# Reading the interface of a minibinder and a receiver domain

The starting design is a 73-residue minibinder that rests two helices and their connecting loop against its target, a response regulator receiver domain-containing protein from Sunxiuqinia. All structures and binding effects here are computed, not measured.

Target: MQQANLLKKIAIVDNALGFFKIDEGKLGKETLKEQVQCFKKAADLLQYLKQLKKDRMLEEFPDYVLIDIHLPDMEADVFLDDLEQLIGATDASEVFILSSSASKQNRDLAMQYPFVSAYLEKPVSADLLEVLIGVKSVDNPPH

Starting design: MTPEEIARARRRFDKRKQSIRNAKEVIDGLSNKKDKKKMQKEIDYFLEIAKKEAKKNPFLTESLEKLIKELSQ

Computed backbone of the complex, before any changes:
Amino acid sequence: MQQANLLKKIAIVDNALGFFKIDEGKLGKETLKEQVQCFKKAADLLQYLKQLKKDRMLEEFPDYVLIDIHLPDMEADVFLDDLEQLIGATDASEVFILSSSASKQNRDLAMQYPFVSAYLEKPVSADLLEVLIGVKSVDNPPH
Amino acid sequence: MTPEEIARARRRFDKRKQSIRNAKEVIDGLSNKKDKKKMQKEIDYFLEIAKKEAKKNPFLTESLEKLIKELSQ
Repeated sequence: MQQANLLKKIAIVDNALGFFKIDEGKLGKETLKEQVQCFKKAADLLQYLKQLKKDRMLEEFPDYVLIDIHLPDMEADVFLDDLEQLIGATDASEVFILSSSASKQNRDLAMQYPFVSAYLEKPVSADLLEVLIGVKSVDNPPH
Repeated sequence: MTPEEIARARRRFDKRKQSIRNAKEVIDGLSNKKDKKKMQKEIDYFLEIAKKEAKKNPFLTESLEKLIKELSQ
């Protein structure tokens, strides 16, 4: 059964001084605090997911992972390999790779991982976050 | 290719198809046309990668053709 009205959870890993620069989008601050969890290091996200798996709380896995391709604490390929093992063969989480600059080499690296859904340039718009969270942004597309 | 290598290639290709479908659903929900165009270009790039994979592994061609028809709806 689809639960189209349930809000989605997003994990963001961004090493550049904290969170994305989403100051005052159309999302309410309470919604952002409840649906978006930020991590400064890739290892922190991995430890969080390992703990959820250990506690048998797999339904608490984020629906989306947005992660900077430039990580301060590990190589991107090492992170993506580890993440793949935590997510497994199921589609527990979809991954979006973020970068402040387009690089064909980084894009090609990220796309070697089939669970990566997109490679996006920063900054991430509030419109994208609203769609991912499911705040009434998918209803009646204009023609 | 061994049967195991074929099965792995099929599983990885199926995952890529699902990731492309998920990205398409996100783009369909976006209201900002500039963001839609940017993300559509990324989806097109991923589809080109899938085409290259099917070229290297012709047993994936039918699966790729199904995806392309699905995305053009």

The binder's first helix lies along the target loop around Pro114, its connecting loop meets target Asp127, and its second helix covers target Arg107, Met111 and Ala118. Residues numbered above 73 always belong to the target. Each mutant is made from, and compared with, the best design so far, called the working design.

## 1. Phe46→Ala

Binder Phe46, on the second helix, lies against target Met111, Ser117 and Ala118. Say we engineer in alanine: gain, loss, or no real change in binding?

Prediction: Gain, and this becomes the working design. Ala46 only grazes Met111, but binder Arg16, Lys38 and Met39 pick up contacts with target Gln112, Glu121 and Leu120, respectively. Removing the bulky ring may let the helices settle better.

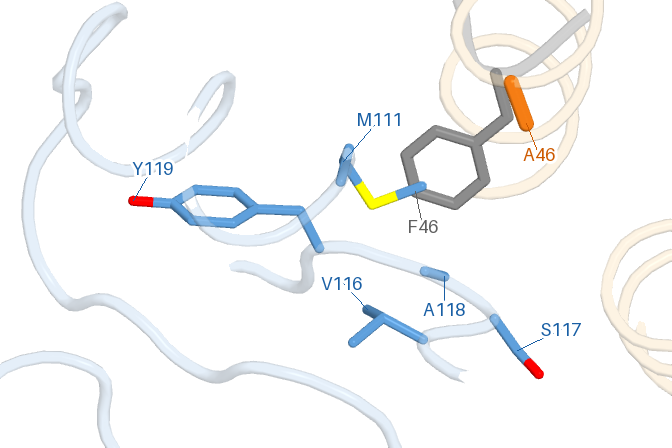
Phe46→Ala, with the old side chain gray, the new one orange, and target residues including Met111, Ser117 and Ala118 blue. Here and below, any dashes link polar atoms that lie close in one sampled model; the text counts only contacts that most of the models share.

## 2. Arg16→Met

Binder Arg16, on the first helix, hydrogen-bonds to the backbone of target Met111 and Gln112 and leans on Pro114. Should methionine enhance or reduce affinity?

Prediction: It is expected to reduce it. Met16 keeps the Pro114 contact, so the likely cost is the lost hydrogen bonds, which its side chain cannot donate.

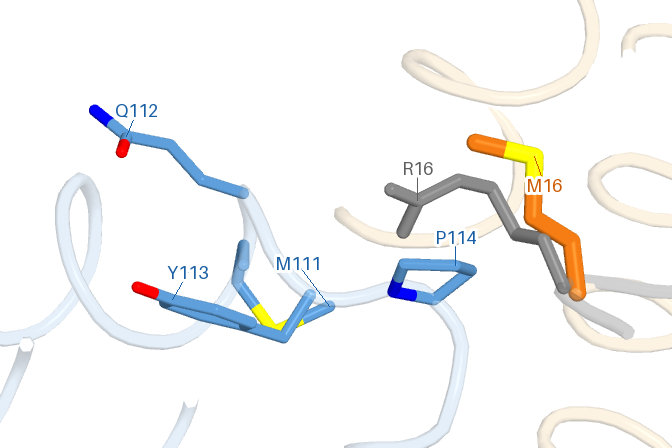
Arg16→Met beside target Met111, Gln112 and Pro114.

## 3. Leu30→Arg

Leu30, in the binder's loop, rests on target Asp127 and Leu128. What happens to binding with arginine here?

Prediction: It likely stays put, and the swap is not kept. Arg30 forms a salt bridge with Asp127, hydrogen-bonds to Ser125 and touches Leu128 and Val131. However, binder Ser31 and Asn32 lose their backbone bonds to Asp127, perhaps cancelling the benefit.

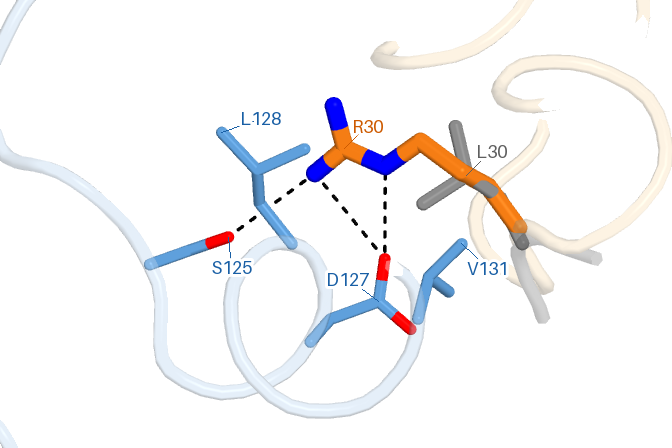
Leu30→Arg with target Ser125, Asp127, Leu128 and Val131.

## 4. Arg16→Val

Binder Arg16 reaches past target Pro114 to the backbone of Met111 and Gln112. Say we put in valine: gain, loss, or no real change?

Prediction: A large loss, with no reliable placement on the target. A short, branched side chain probably replaces neither arginine's reach nor its hydrogen bonds.

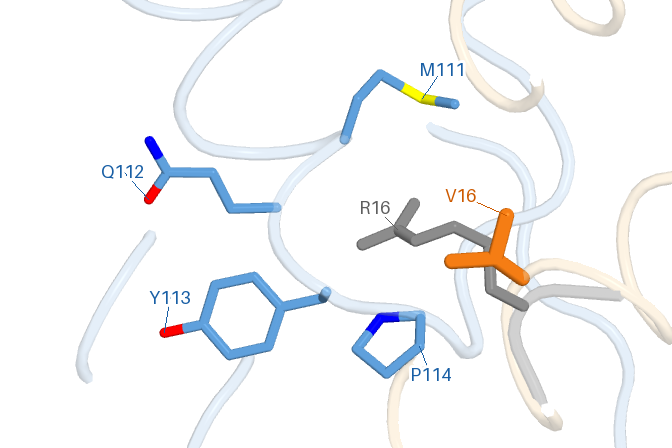
Arg16→Val overlaid on the earlier pose, near target Met111, Gln112 and Pro114.

## 5. Ser31→Asn

Ser31, in the binder's loop, hydrogen-bonds through its backbone to target Asp127. Is asparagine expected to enhance or reduce affinity?

Prediction: Neither, so serine stays. Asn31 makes the same backbone bond, which presumably depends little on the side chain.

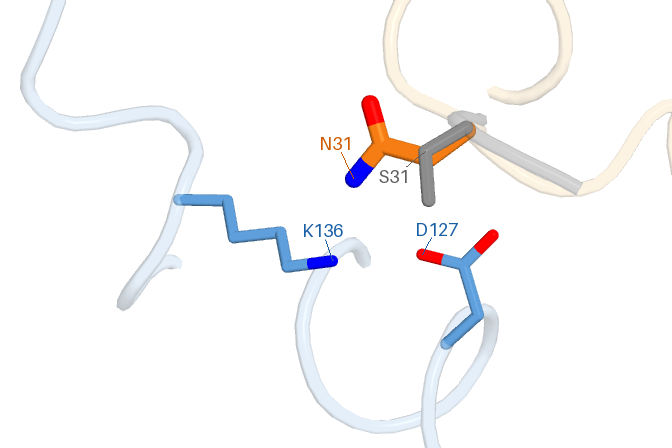
Ser31→Asn with target Asp127 and Lys136.

## 6. Arg12→Glu

In the working design, Arg12 on the first helix forms a salt bridge with target Glu84 and touches Pro114. What happens to binding with glutamate?

Prediction: It likely goes down. Both contacts disappear, and Glu12 puts a negative charge near Glu84, probably turning attraction into repulsion.

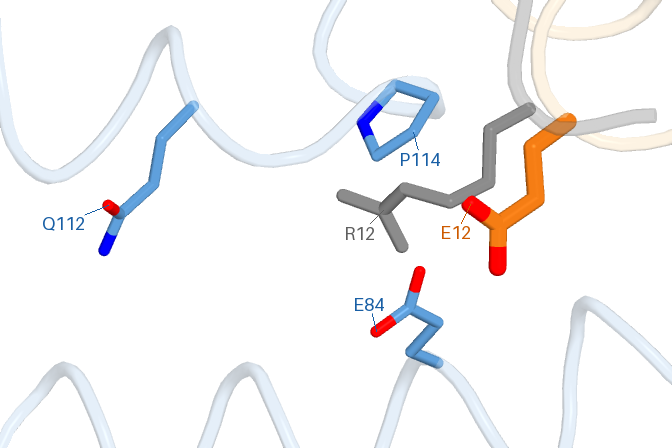
Arg12→Glu with target Glu84, Gln112 and Pro114.

## 7. Leu30→Asp + Glu42→Arg + Ala46→Met

Binder Leu30 touches target Asp127 and Leu128, Glu42 pairs with target Arg107, and Ala46 grazes target Met111. Say we make all three swaps: gain, loss, or no real change?

Prediction: A large loss, and no dependable complex emerges. Asp30 could repel Asp127, Arg42 could repel Arg107, and Met46 restores bulk, but their effects cannot be separated.

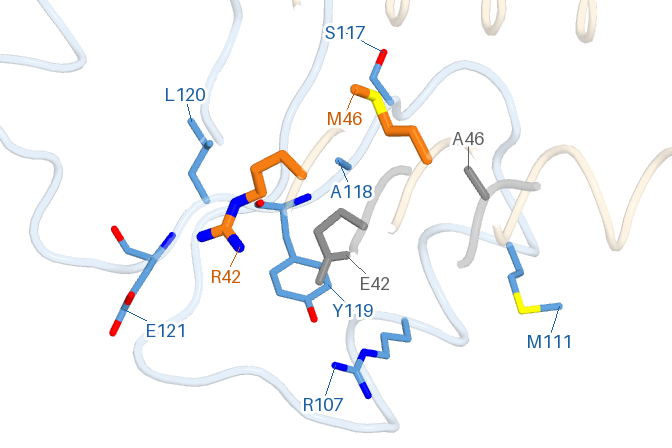
Glu42→Arg + Ala46→Met near target Arg107, Met111 and Tyr119.

## 8. Ser19→Trp

Binder Ser19, on the first helix, hydrogen-bonds to the backbone of target Pro114 and sits against Ser117. Should tryptophan enhance or reduce affinity?

Prediction: It is expected to reduce it sharply, leaving the binder's position uncertain. A site this close to the target backbone probably has no room for an indole ring.

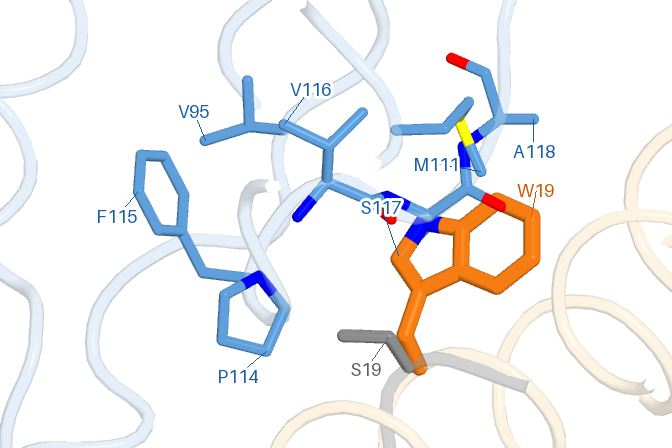
Ser19→Trp overlaid on the earlier pose, near target Pro114, Phe115 and Ser117.

## 9. Ser31→Tyr

Binder Ser31 holds target Asp127 through its backbone alone. What happens to binding with tyrosine?

Prediction: It likely stays put, and the working design stands. Tyr31 keeps the bond and nestles against Asp127 and Pro142, while binder Lys38 loses its salt bridge to Glu121. These changes may offset each other.

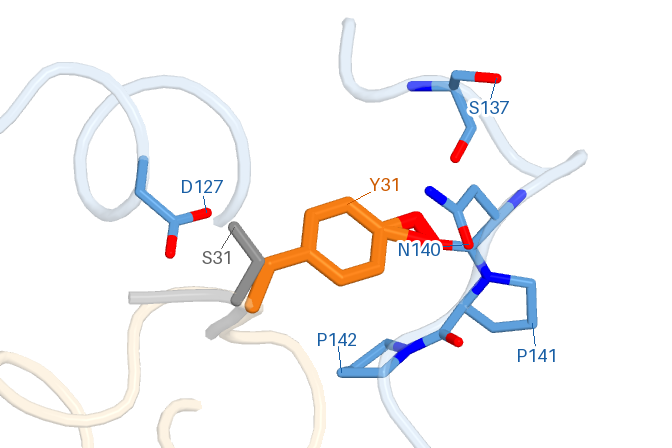
Ser31→Tyr with target Asp127 and Pro142.

## 10. Glu42→Lys

Binder Glu42, on the second helix, forms a salt bridge with target Arg107 and lies over Ala118 and Tyr119. Say we introduce lysine: gain, loss, or no real change?

Prediction: Loss. Lys42 retains the packing but not the salt bridge. The likely penalty is bringing a positive charge toward Arg107.

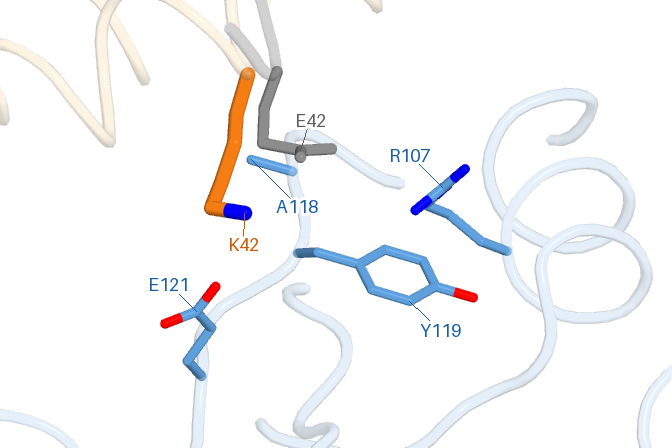
Glu42→Lys with target Arg107, Ala118 and Tyr119.

## 11. Ser19→Glu + Asp35→Asn + Tyr45→Leu

Binder Ser19 bonds to the target's Pro114 backbone. On the second helix, Asp35 bonds to target Ser125 near Asp127, and Tyr45 contacts target Arg107, Asp108 and Met111. Should this combination enhance or reduce affinity?

Prediction: A steep reduction is expected, with no trustworthy binding arrangement. Crowding by Glu19 and loss of the tyrosine's contacts are plausible causes, though no swap is isolated.

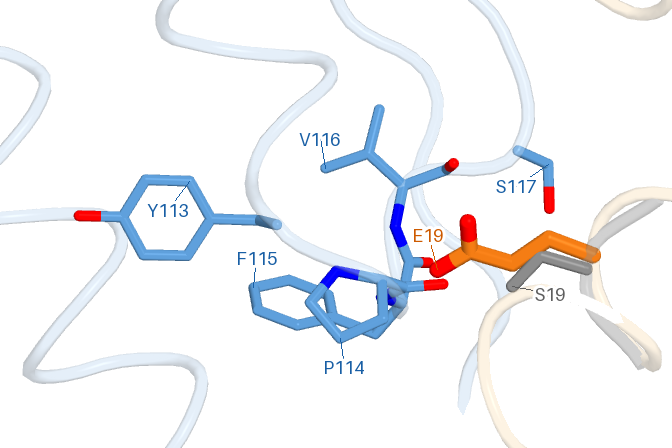
Ser19→Glu overlaid on the earlier pose, near target Pro114 and Ser117.

## 12. Glu42→Gln

Binder Glu42 pairs its charge with target Arg107. What happens to binding with neutral glutamine?

Prediction: It likely stays put, and glutamate remains. Gln42 loses the salt bridge but still covers Ala118 and Tyr119. The bridge therefore seems dispensable, suggesting that lysine's trouble is its positive charge.

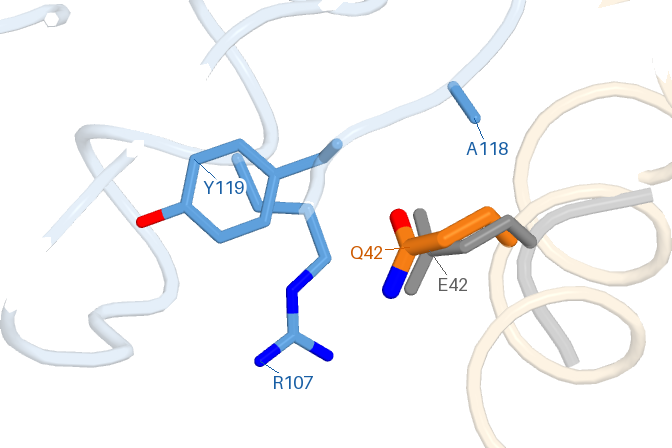
Glu42→Gln with target Arg107, Ala118 and Tyr119.

## 13. Ser31→Thr

The backbone of binder Ser31 bonds to target Asp127. Say we substitute threonine: gain, loss, or no real change?

Prediction: No real change, so serine is retained. Thr31 adds a side-chain hydrogen bond to Asp127, but that may be worth little when water can serve as a partner instead.

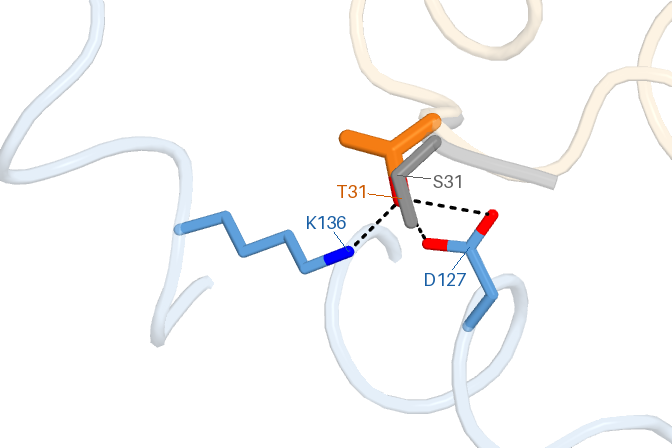
Ser31→Thr with target Asp127 and Lys136.

## 14. Arg16→Ala

Binder Arg16 engages target Met111, Gln112 and Pro114. Is alanine expected to enhance or reduce affinity?

Prediction: It is expected to reduce it greatly, and the binder finds no convincing position. Alanine and valine both fare worse than methionine, suggesting that a long side chain against Pro114 matters alongside the hydrogen bonds.

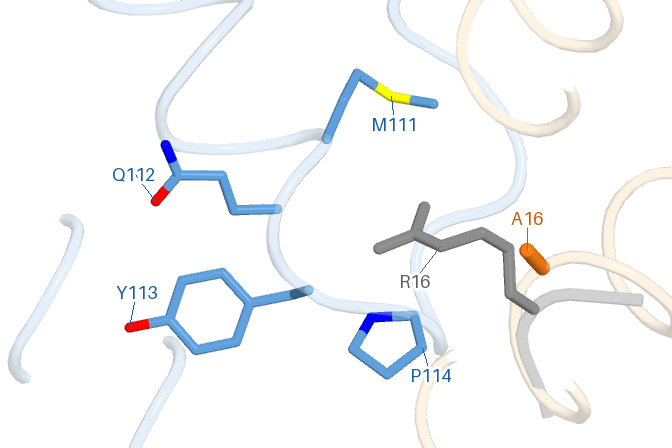
Arg16→Ala overlaid on the earlier pose, near target Met111, Gln112 and Pro114.

## 15. Arg16→Met + Ser19→Glu + Tyr45→Arg

Binder Arg16 and Ser19 bond to the target backbone around Pro114, while Tyr45 lies on target Arg107 and Met111. What happens to binding when all three change?

Prediction: It likely goes far down. The binder sits differently: Met16 has no consistent partner, Glu19 meets Ser125 near the like-charged Asp127, and Arg45 skims the target's tail. Losing the backbone bonds may unseat the first helix, though only Arg16→Met has been tried alone.

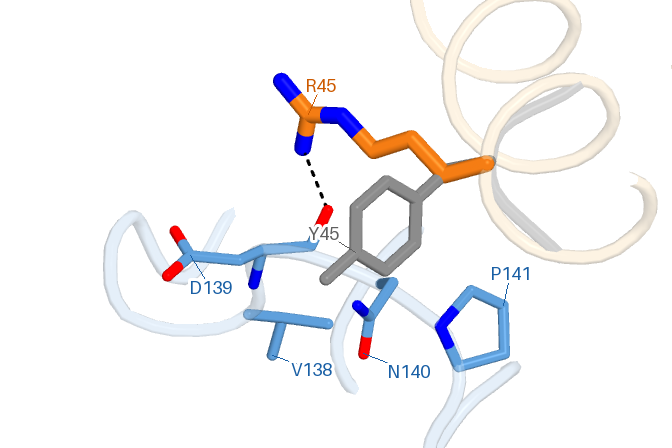
Tyr45→Arg near target Asp139, Asn140 and Pro141, with the earlier binder overlaid on the mutant's pose.

## 16. Lys15→Arg

Binder Lys15, on the first helix, forms a salt bridge with target Asp91 and rests on Pro114 and Phe115. Say we engineer in arginine: gain, loss, or no real change?

Prediction: Gain, and the swap joins the working design. Arg15 keeps those contacts, adding a salt bridge to Glu94 and a hydrogen bond to the Ser93 backbone. Its broad guanidinium group probably helps by serving several partners at once. Elsewhere, binder Ser19 and Glu42 gain bonds to the target backbone, Asn22 moves its hydrogen bond from Glu94 to Ser117, and Lys38 releases Glu121.

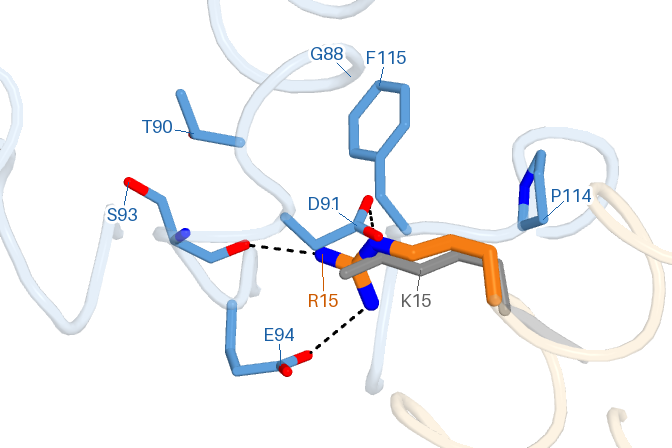
Lys15→Arg with target Asp91, Ser93, Glu94 and Phe115.

## 17. Tyr45→Glu

Binder Tyr45 lies across target Arg107 and Met111 and hydrogen-bonds to Asp108. Should glutamate enhance or reduce affinity?

Prediction: It is expected to reduce it. Glu45 makes only glancing contact with Arg107. An opposite charge apparently cannot replace the ring's packing and its hydroxyl's bond.

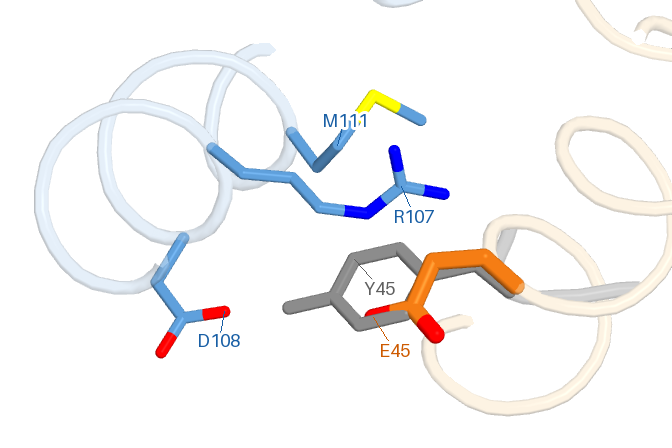
Tyr45→Glu with target Arg107, Asp108 and Met111.

## 18. Asn32→Ser + Lys41→Glu + Ala46→Asn

Asn32, in the binder's loop, bonds through its backbone to target Asp127. On the second helix, Lys41 and Ala46 just brush target Arg107 and Met111, respectively. What happens to binding in this mutant?

Prediction: It likely goes up, and all three swaps are kept. Ser32 preserves the backbone bond, Glu41 still only brushes Arg107, and Asn46 now rests against Met111. Binder Lys38 reaches Leu120, although it also nears the like-charged Arg107. A snugger fit at position 46 or a friendlier charge at 41 could help, but neither is isolated.

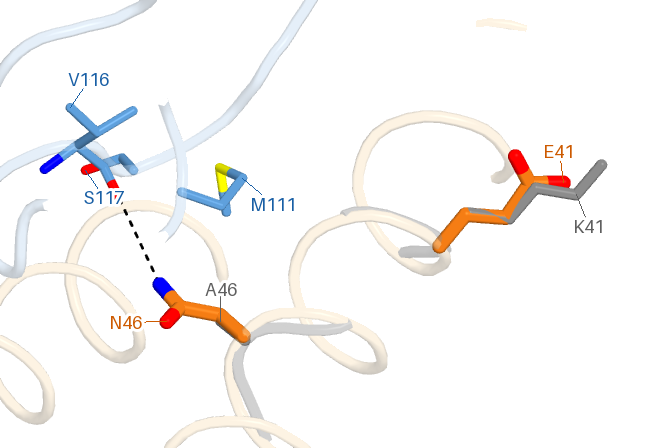
Lys41→Glu + Ala46→Asn, with target Met111, Val116 and Ser117.

## What this target wants from a binder

Mutant 18 is the best design overall and is predicted to bind far better than the start. It carries Lys15→Arg + Asn32→Ser + Lys41→Glu + Phe46→Asn.

Final design: MTPEEIARARRRFDRRKQSIRNAKEVIDGLSSKKDKKKMQEEIDYNLEIAKKEAKKNPFLTESLEKLIKELSQ

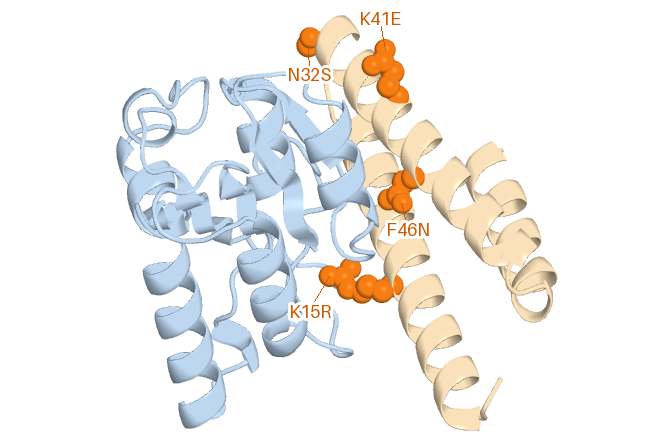
The final complex, with the target pale blue, the binder pale orange, and side chains that differ from the start as orange spheres.

On the binder's first helix, the predictions favor arginines gathered around target Pro114: Arg12 facing Glu84, Arg15 facing Asp91 and Glu94, and Arg16 bonding to the backbone of Met111 and Gln112. Position 19 appears to need a small residue such as serine.

On the second helix, they favor tyrosine at 45, glutamate or glutamine at 42, and a modest side chain such as alanine or asparagine at 46. The binder's loop holds target Asp127 largely through its backbone, and position 31 tolerates varied side chains.

They argue against shortening Arg16, adding bulk at 19, placing negative charge at 12 or 45, and placing positive charge at 42.